User: The target is the protein component of ribonuclease P from Katanobacteria, possibly just one domain of it. The binder is a nanobody.

Target sequence: MLKKQNRLSTKYEFARTKRFGTKYNAAFFYLYCLAPPKYTGPTRLGFVSTANFDKSAVKRNRAKRVLREVFRINFGRIKSGYWAAVYPKPAIKDVKYEDVNTDFNKVLSRLPFAK

Starting nanobody: QVQLQESGGGLVQTGGSLRLSCKASGRGYRILQMAWSRQAPGKQREFVASILWNDGDTYYSGSVKGRFTVSRDNAKETVYLQMNDLKPEDSAVYYCAAEAQPIDDPNGPIYQYWGRGTQVTVSS

Predicted complex (target, then binder):
Amino acid sequence: MLKKQNRLSTKYEFARTKRFGTKYNAAFFYLYCLAPPKYTGPTRLGFVSTANFDKSAVKRNRAKRVLREVFRINFGRIKSGYWAAVYPKPAIKDVKYEDVNTDFNKVLSRLPFAK
Amino acid sequence: QVQLQESGGGLVQTGGSLRLSCKASGRGYRILQMAWSRQAPGKQREFVASILWNDGDTYYSGSVKGRFTVSRDNAKETVYLQMNDLKPEDSAVYYCAAEAQPIDDPNGPIYQYWGRGTQVTVSS
């Protein structure tokens, strides 16, 4: 589990990240990423799944759990100074953790917070 | 809504090739990704391949990597699956899927649409 300092947690943080961040698409997830003006703190990640993704709470929670684990294991490859909100795409329901991790590896070089 | 129509399925011998096509139609939506999945009788549907619509980046399941190639023609809103070196284990109904967003809501939800499927049968 990510440390509290690395979690995007308030309505304000999510709202600003989605409104002012740049959207990036991968195969099994998408994210908004913002470098807030003058922010030099640790990168904060939030994981969001709504009823629009799936009406089943079990499926929503599984999707978030997979994404949290992928980003947690790869956190050392991410720069500080960013807020990011991560969302599952419907295709995540048909694949394993390892497939989503491969997706992350392919997309990382295009993300602004890549080390 | 987005409607999807697959074509190109059929019967082929082991080692043979087939090319599937899937045309998307509909207005007011922007396609973000198209994908192929398959389902054999008595088995769960499984992911086969996908392509990000704007970037052209592709992803393949381990079972088809190196044998199948996904590609797209953005102008025709069509995705293709070139299947080479086919095996009896590849026999399934192949479904096209699209992930799309309303043009006027680029930060809104992503919707998934499915085609009716096309049968691929690989004989020994």
């Amino acid at each position: 589990m990510l440390k509290k300092q690395n979690r995007l947690s308030t309505k304000y943080e999510f709202a600003r990240t989605k409104r002012f961040g740049t959207k990036y698409n991968a195969a099994f997830f998408y994210l908004y990423c913002l470098a807030p003006p003058k922010y030099t703190g640790p990168t904060r990640l939030g994981f969001v799944s709504t009823a629009n993704f799936d009406k089943s709470a079990v499926k929503r929670n599984r999707a978030k759990r997979v994404l949290r684990e992928v980003f947690r294991i790869n956190f050392g490859r991410i720069k500080s100074g960013y807020w990011a909100a991560v969302y599952p795409k419907p295709a995540i329901k048909d694949v394993k953790y390892e497939d989503v991790n491969t997706d992350f590896n392919k997309v990382l070089s295009r993300l602004p917070f890549a080390k | 809504q987005v409607q999807l129509q697959e074509s190109g399925g059929g019967l082929v011998q082991t080692g043979g090739s087939l090319r599937l096509s899937c045309k998307a139609s509909g207005r007011g939506y922007r396609i973000l990704q198209m994908a192929w999945s398959r389902q054999a009788p008595g088995k769960q549907r499984e992911f086969v391949a996908s392509i990000l619509w704007n970037d052209g980046d592709t992803y393949y399941s381990g079972s088809v990597k190196g044998r199948f190639t996904v590609s797209r023609d953005n102008a025709k809103e069509t995705v293709y699956l070139q299947m080479n070196d086919l095996k009896p284990e590849d026999s399934a109904v192949y479904y096209c899927a699209a992930e799309a967003q309303p043009i006027d809501d680029p930060n809104g939800p992503i919707y998934q649409y499915w085609g009716r499927g096309t049968q691929v049968t690989v004989s020994s």

Where does it sit?

Expert: The site spans the target's strands around K23, Y30 and Y32, loops carrying A27, F28 and K89, and a helix bearing D103, K106 and R110. Numbering runs sequentially along each chain, without an antibody scheme. All structures and outcomes here are model predictions, not experimental results.

User: The starting design is our baseline, and the opening round is E99L/P106S in CDR3. E99 salt-bridges target K89, packs against P90 and hydrogen-bonds to A91's backbone; P106's backbone bonds to target K23. How would you characterise the effect?

Expert: Strongly unfavourable: predicted binding suffers, and no reliable pose emerges. Losing the charge beside target K89 or proline's rigidity could each be responsible.

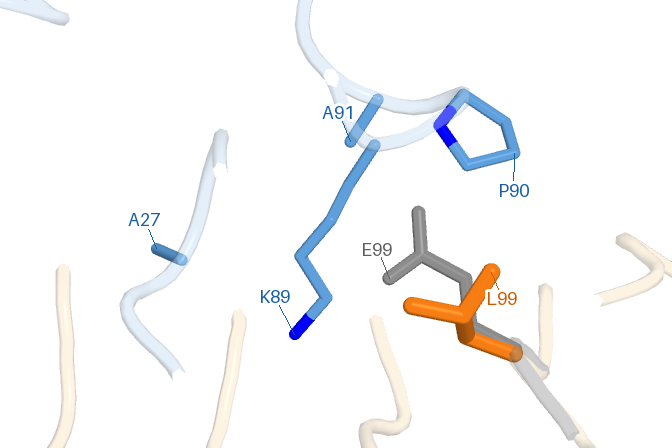
E99L laid onto the earlier pose near target K89, P90 and A91, with the old side chain gray, the new one orange and target residues blue. These views use one predicted model apiece and draw its polar contacts as dashes; the discussion ignores those that don't recur across predictions.

User: Is D55W/Y59R/Q112W an improvement? In CDR2, D55 pairs with target R110 and Y59 rests on target F28; in CDR3, Q112 lies against target P90.

Expert: No, it's a large predicted step backward, with no dependable placement. Bulky tryptophans and an arginine near a basic helix are plausible, inseparable causes.

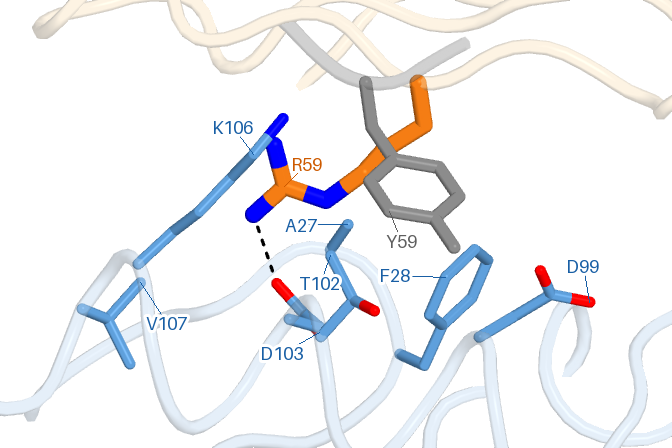
Y59R near target F28, D103 and K106.

User: Take T58Y/Y59N/I110M. T58's backbone bonds to target K106, Y59 meets target F28, and CDR3's I110 contacts target Y30 and K89. Better, worse or tie?

Expert: Far worse in the prediction, which cannot settle on a pose. Polar asparagine may cover target F28 poorly, but no mutation is isolated.

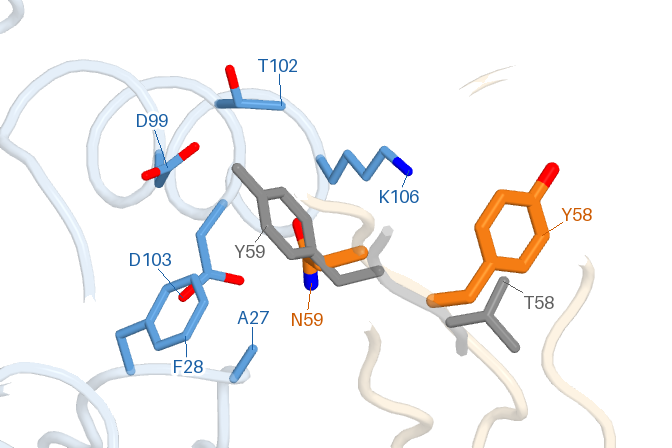
Y59N and T58Y near target F28, D103 and K106.

User: What does Q112Y alone do, replacing the glutamine against target P90?

Expert: It is unfavourable: modelled binding suffers. Tyrosine reaches target P90 and A91, but framework R45 loses its salt bridge to target D94, while E99 and P106 lose their hydrogen bonds to target A91 and K23. The ring seems to fit at its neighbours' expense.

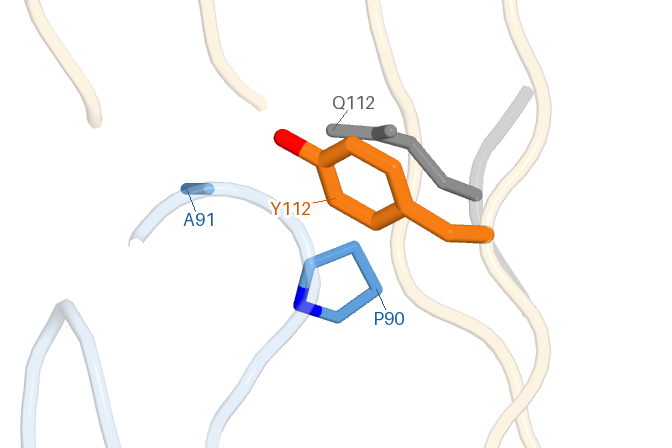
Q112Y beside target P90 and A91.

User: Does Q33S/D57S/Q112Y improve on the baseline? CDR1's Q33 packs against target A27 and bonds to its backbone, CDR2's D57 salt-bridges target R110, and Q112 touches target P90.

Expert: No, it's predicted to fall far behind. The pose shifts: S33 only grazes target K89 and S57 hardly reaches R110, though Y112 still meets P90. The serines are probably too short to replace those anchors.

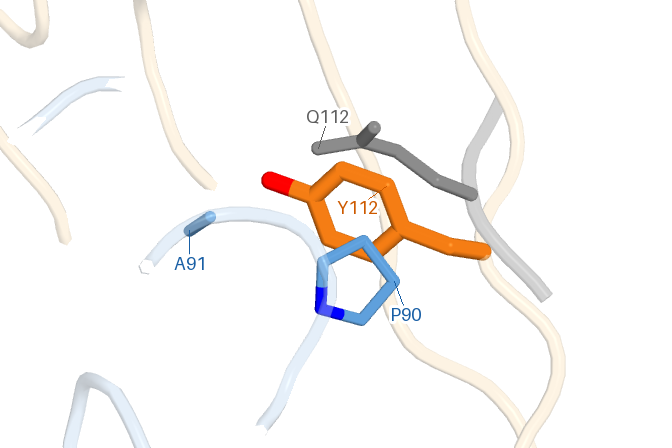
Q112Y with target P90 and A91.

User: How would you tag N107E/I110W? In CDR3, N107 hydrogen-bonds to target Y32, and I110 sits against target Y30 and K89.

Expert: Much worse, by prediction, with no trustworthy pose. Both replacements are larger and may crowd the loop against the target's sheet.

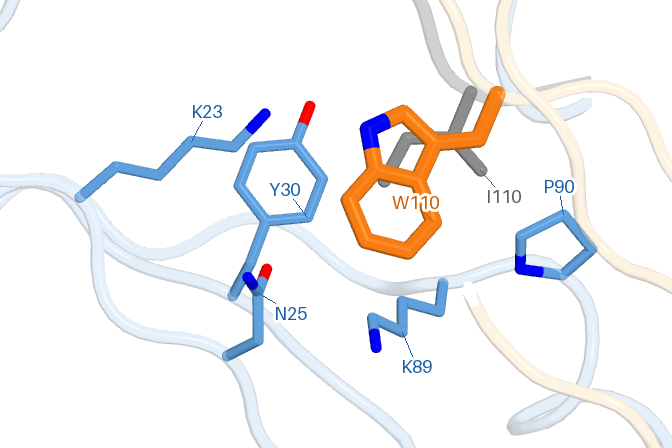
I110W near target K23, Y30 and K89.

User: And the effect of Q33Y/Y59H/I110P? The old residues contact target A27, F28, and Y30 with K89, respectively.

Expert: Very unfavourable for predicted binding, leaving the placement uncertain. Tyrosine may not fit beside target A27, and proline may distort CDR3, but the blame cannot be assigned.

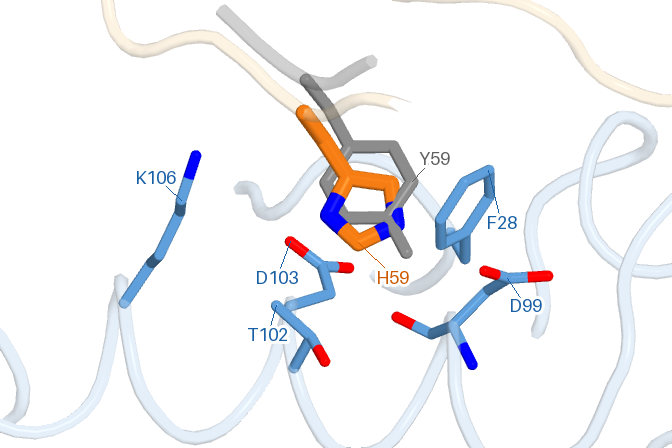
Y59H near target F28, D103 and K106.

User: Is Q112F an improvement on the glutamine touching target P90?

Expert: No, it's a large computed step backward, without a convincing pose. Aromatic rings often pack well on proline, but that apparently isn't enough here. The contacts don't explain why it trails tyrosine.

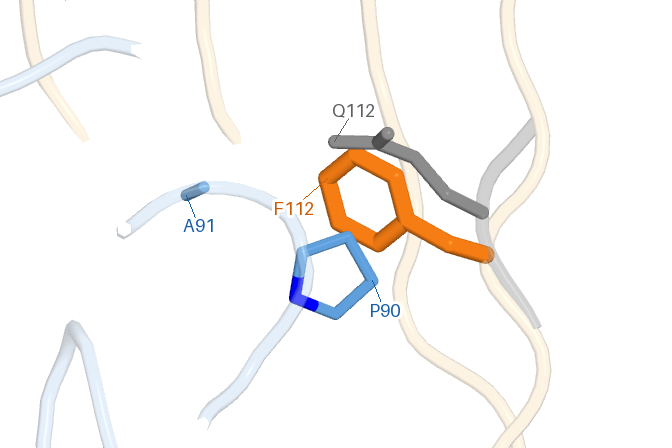
Q112F beside target P90 and A91.

User: Next is E99D/Q112Y. E99 engages target K89, P90 and A91's backbone, and Q112 touches target P90. Which tag?

Expert: Better, in the model, so it becomes the baseline. D99 keeps the salt bridge to target K89 but releases P90 and A91, while Y112 covers K89 and P90. Binder N107 and G108 gain backbone bonds to target Y32, and G108 also to K23. Since Q112Y alone fares worse, the shorter acid may make room for the ring. E99D is not tested alone.

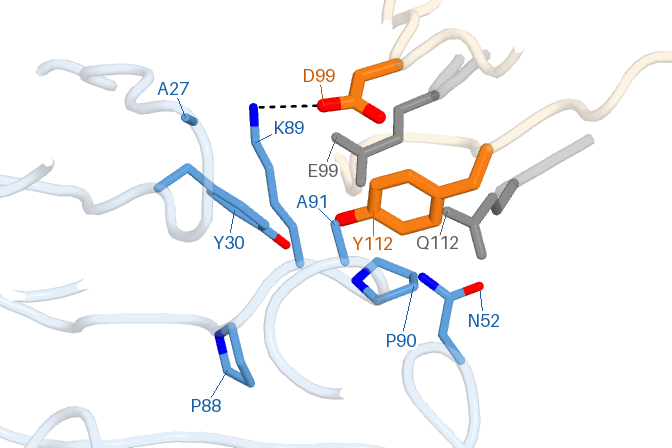
E99D and Q112Y around target K89, P90 and A91.

User: What is the effect of I110L? I110 now packs against just target Y30.

Expert: Favourable: predicted binding improves, and L110 is carried forward. It touches the same tyrosine, so the contacts don't explain the gain. Moving the branch point away from the backbone may ease the fit.

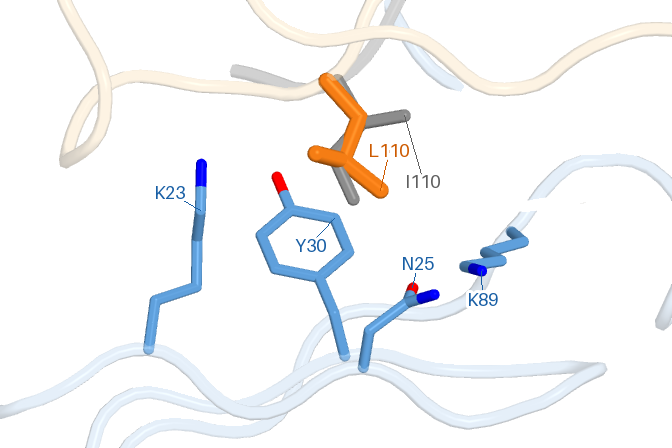
I110L near target Y30, K23 and K89.

User: Does D55T/G108S beat that? D55 packs against and salt-bridges target R110; in CDR3, G108's backbone bonds to target K23 and Y32.

Expert: No, it's a predicted step backward. T55 keeps the packing without the charge pair, and S108 keeps the backbone bonds. However, binder Q101 and N107 lose hydrogen bonds to target K23 and G21, suggesting a disturbed loop.

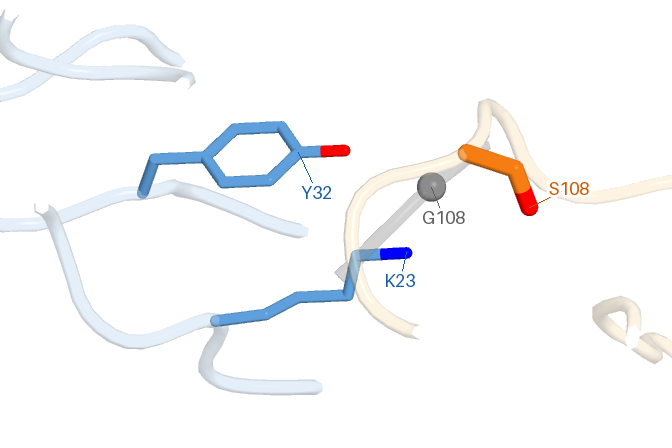
G108S beside target K23 and Y32.

User: Y112R replaces the ring lying across target K89 and P90. Better, worse or tie?

Expert: Far worse as computed, with no credible pose. Arginine gives up the ring and brings positive charge near target K89, both likely costs.

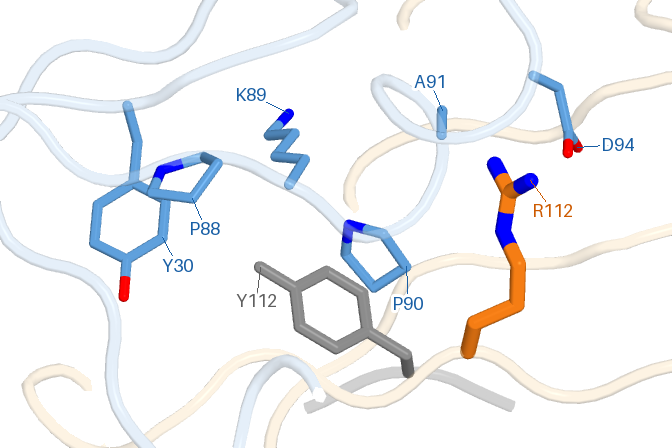
Y112R near target K89, P90 and D94.

User: Characterise Y59L/G108Q/P109L. In this baseline, Y59 contacts target T102, D103 and K106 and bonds to D103's backbone. G108 bonds to target K23 and Y32, while P109 only skims those and Y30.

Expert: Strongly unfavourable: expected binding suffers. L59 packs against the same helix residues plus target F28, but Q108 loses the backbone bonds and L109 merely brushes target N52. Binder L32 also lets go of target N25. Replacing a glycine-proline pair probably reshapes CDR3, though neither mutation is isolated.

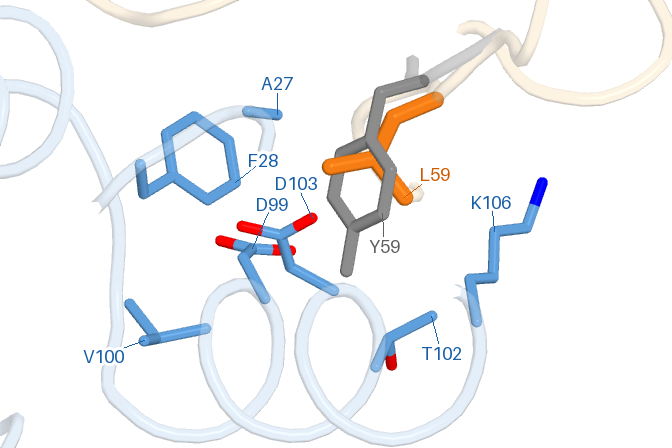
Y59L near target F28, T102, D103 and K106.

User: Is G108S alone an improvement, at the glycine bonded to target K23 and Y32?

Expert: No, the model ranks it below the baseline. The backbone bonds survive, but binder Q101 again loses target K23. Even a small side chain seems to disturb this turn, so serine could account for the D55T/G108S result.

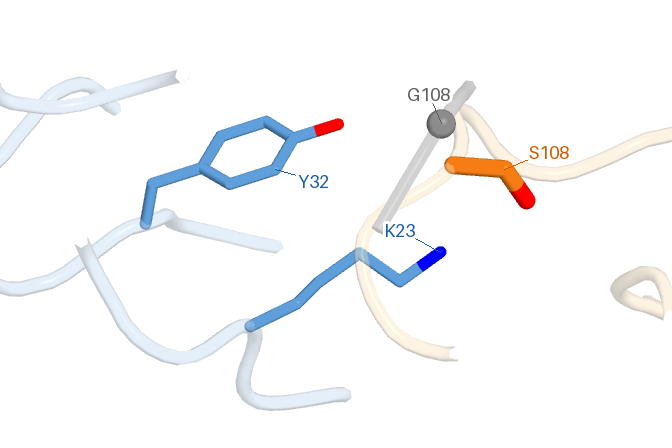
G108S with target K23 and Y32.

User: How do you tag D99N/N107Y/L110R? D99 pairs with target K89, N107 bonds to target K18, G21 and Y32, and L110 rests on target Y30.

Expert: Much worse in the prediction; no firm pose is found. Removing an acid and adding arginine probably suits these lysines poorly, and tyrosine may disrupt the bonding at 107.

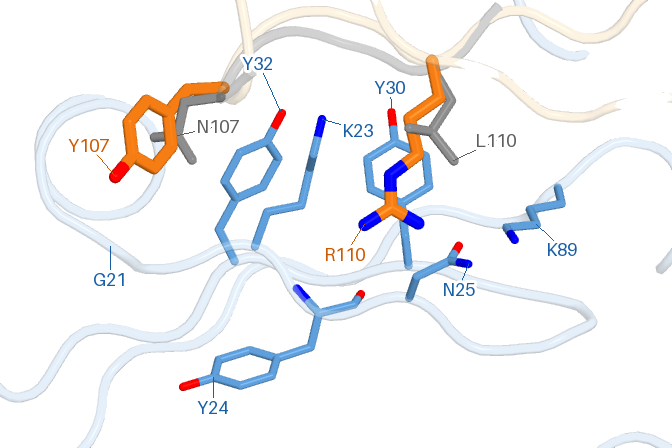
L110R and N107Y laid onto the earlier pose near target K23, Y30, Y32 and K89.

User: What about the effect of D55T/Y59I/Q101D? D55 salt-bridges target R110, Y59 lies along target T102, D103 and K106, and CDR3's Q101 hydrogen-bonds to target K23.

Expert: Favourable: modelled binding improves, making this the baseline. T55 still packs against target R110, I59 contacts target A27, F28 and D103, and D101 forms a salt bridge with target K23. The new charge pair and hydrophobic fit plausibly outweigh the lost bridge at 55, but no single mutation can take the credit.

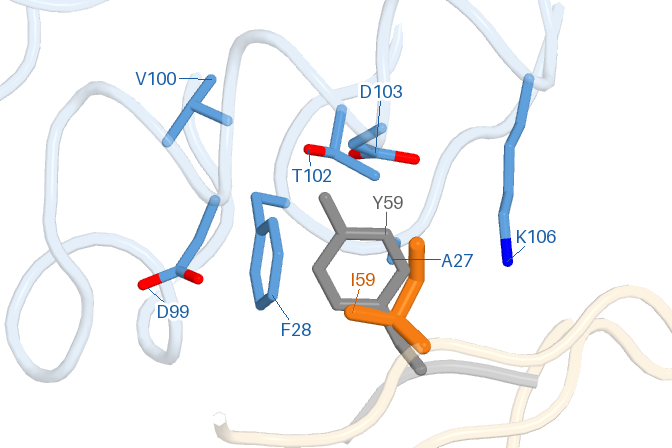
Y59I near target A27, F28 and D103.

User: Does N107T/Y112R improve on it? N107 bonds to target K18, G21 and Y32, and Y112 covers target K89 and P90.

Expert: No, it's a predicted step backward. T107 holds only target K18, and R112 moves to target P90 and A91. Binder D99 loses its bridge to target K89, and binder R30 comes close to the like-charged target K23. Both mutations may loosen CDR3.

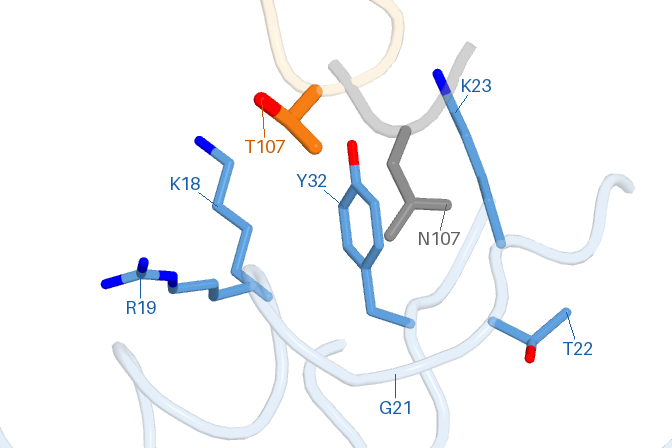
N107T near target K18, G21 and Y32.

User: Better, worse or tie for N107D/P109K/Y112F? N107 bonds to target K18, G21 and Y32, P109 skims target K23, Y30 and Y32, and Y112 packs against target K89 and P90.

Expert: Worse, as predicted. F112 keeps the packing and K109 makes only glancing contact, while D107 retains just its backbone bond to target Y32. Aspartate lacks asparagine's side-chain hydrogen-bond donor, which may explain the lost bonds to target K18 and G21.

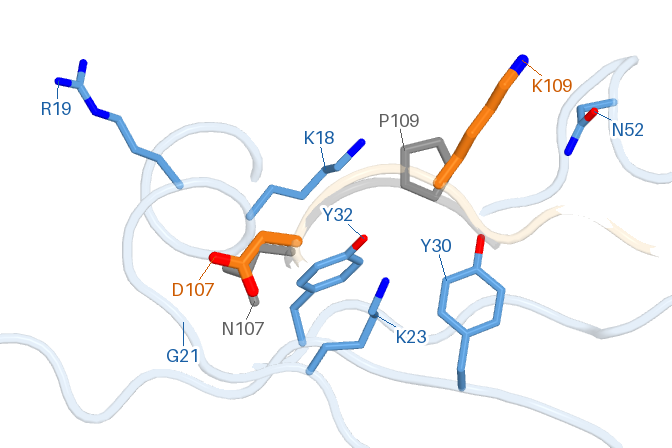
N107D and P109K near target K18, G21, Y32 and N52.

User: Which design comes out best overall?

Expert: The one carrying D55T/Y59I/E99D/Q101D/I110L/Q112Y. It is predicted to bind far better than the start, with a confidently modelled interface.

Final sequence: QVQLQESGGGLVQTGGSLRLSCKASGRGYRILQMAWSRQAPGKQREFVASILWNTGDTIYSGSVKGRFTVSRDNAKETVYLQMNDLKPEDSAVYYCAADADPIDDPNGPLYYYWGRGTQVTVSS

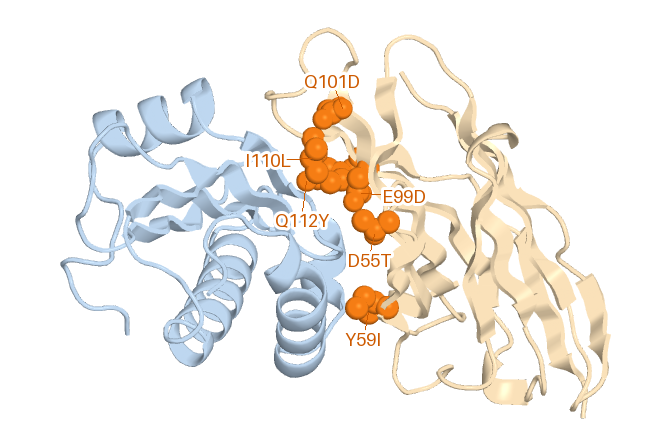
The whole final complex, with the target pale blue, the binder pale orange and side chains that differ from the start as orange spheres.

User: So what does this target want from a binder?

Expert: The predictions favour acids facing its basic residues: binder D99 at target K89, D101 at K23 and D57 at R110. Binder position 55 can do without a charge, at least alongside I59 and D101.

They also favour well-fitted hydrophobic side chains: binder F47 on target F28 and V95, L52 on A26, I59 on A27 and F28, and L110 on Y30. Tyrosine at binder 112 covers target K89 and P90, but comes out ahead only with aspartate at 99.

Hydrogen bonds complete the modelled interface. Binder Q33 holds target A27, the backbones of binder L32 and T58 hold target N25 and K106, and the binder's P106, N107 and G108 fasten CDR3 to target K18, G21, K23 and Y32.

The predictions argue against a side chain at binder 108 or arginine at 112. Variants that replace N107, remove the acid at 99, or put tryptophan, proline or arginine at 110 also fare poorly, though those mutations always come with others.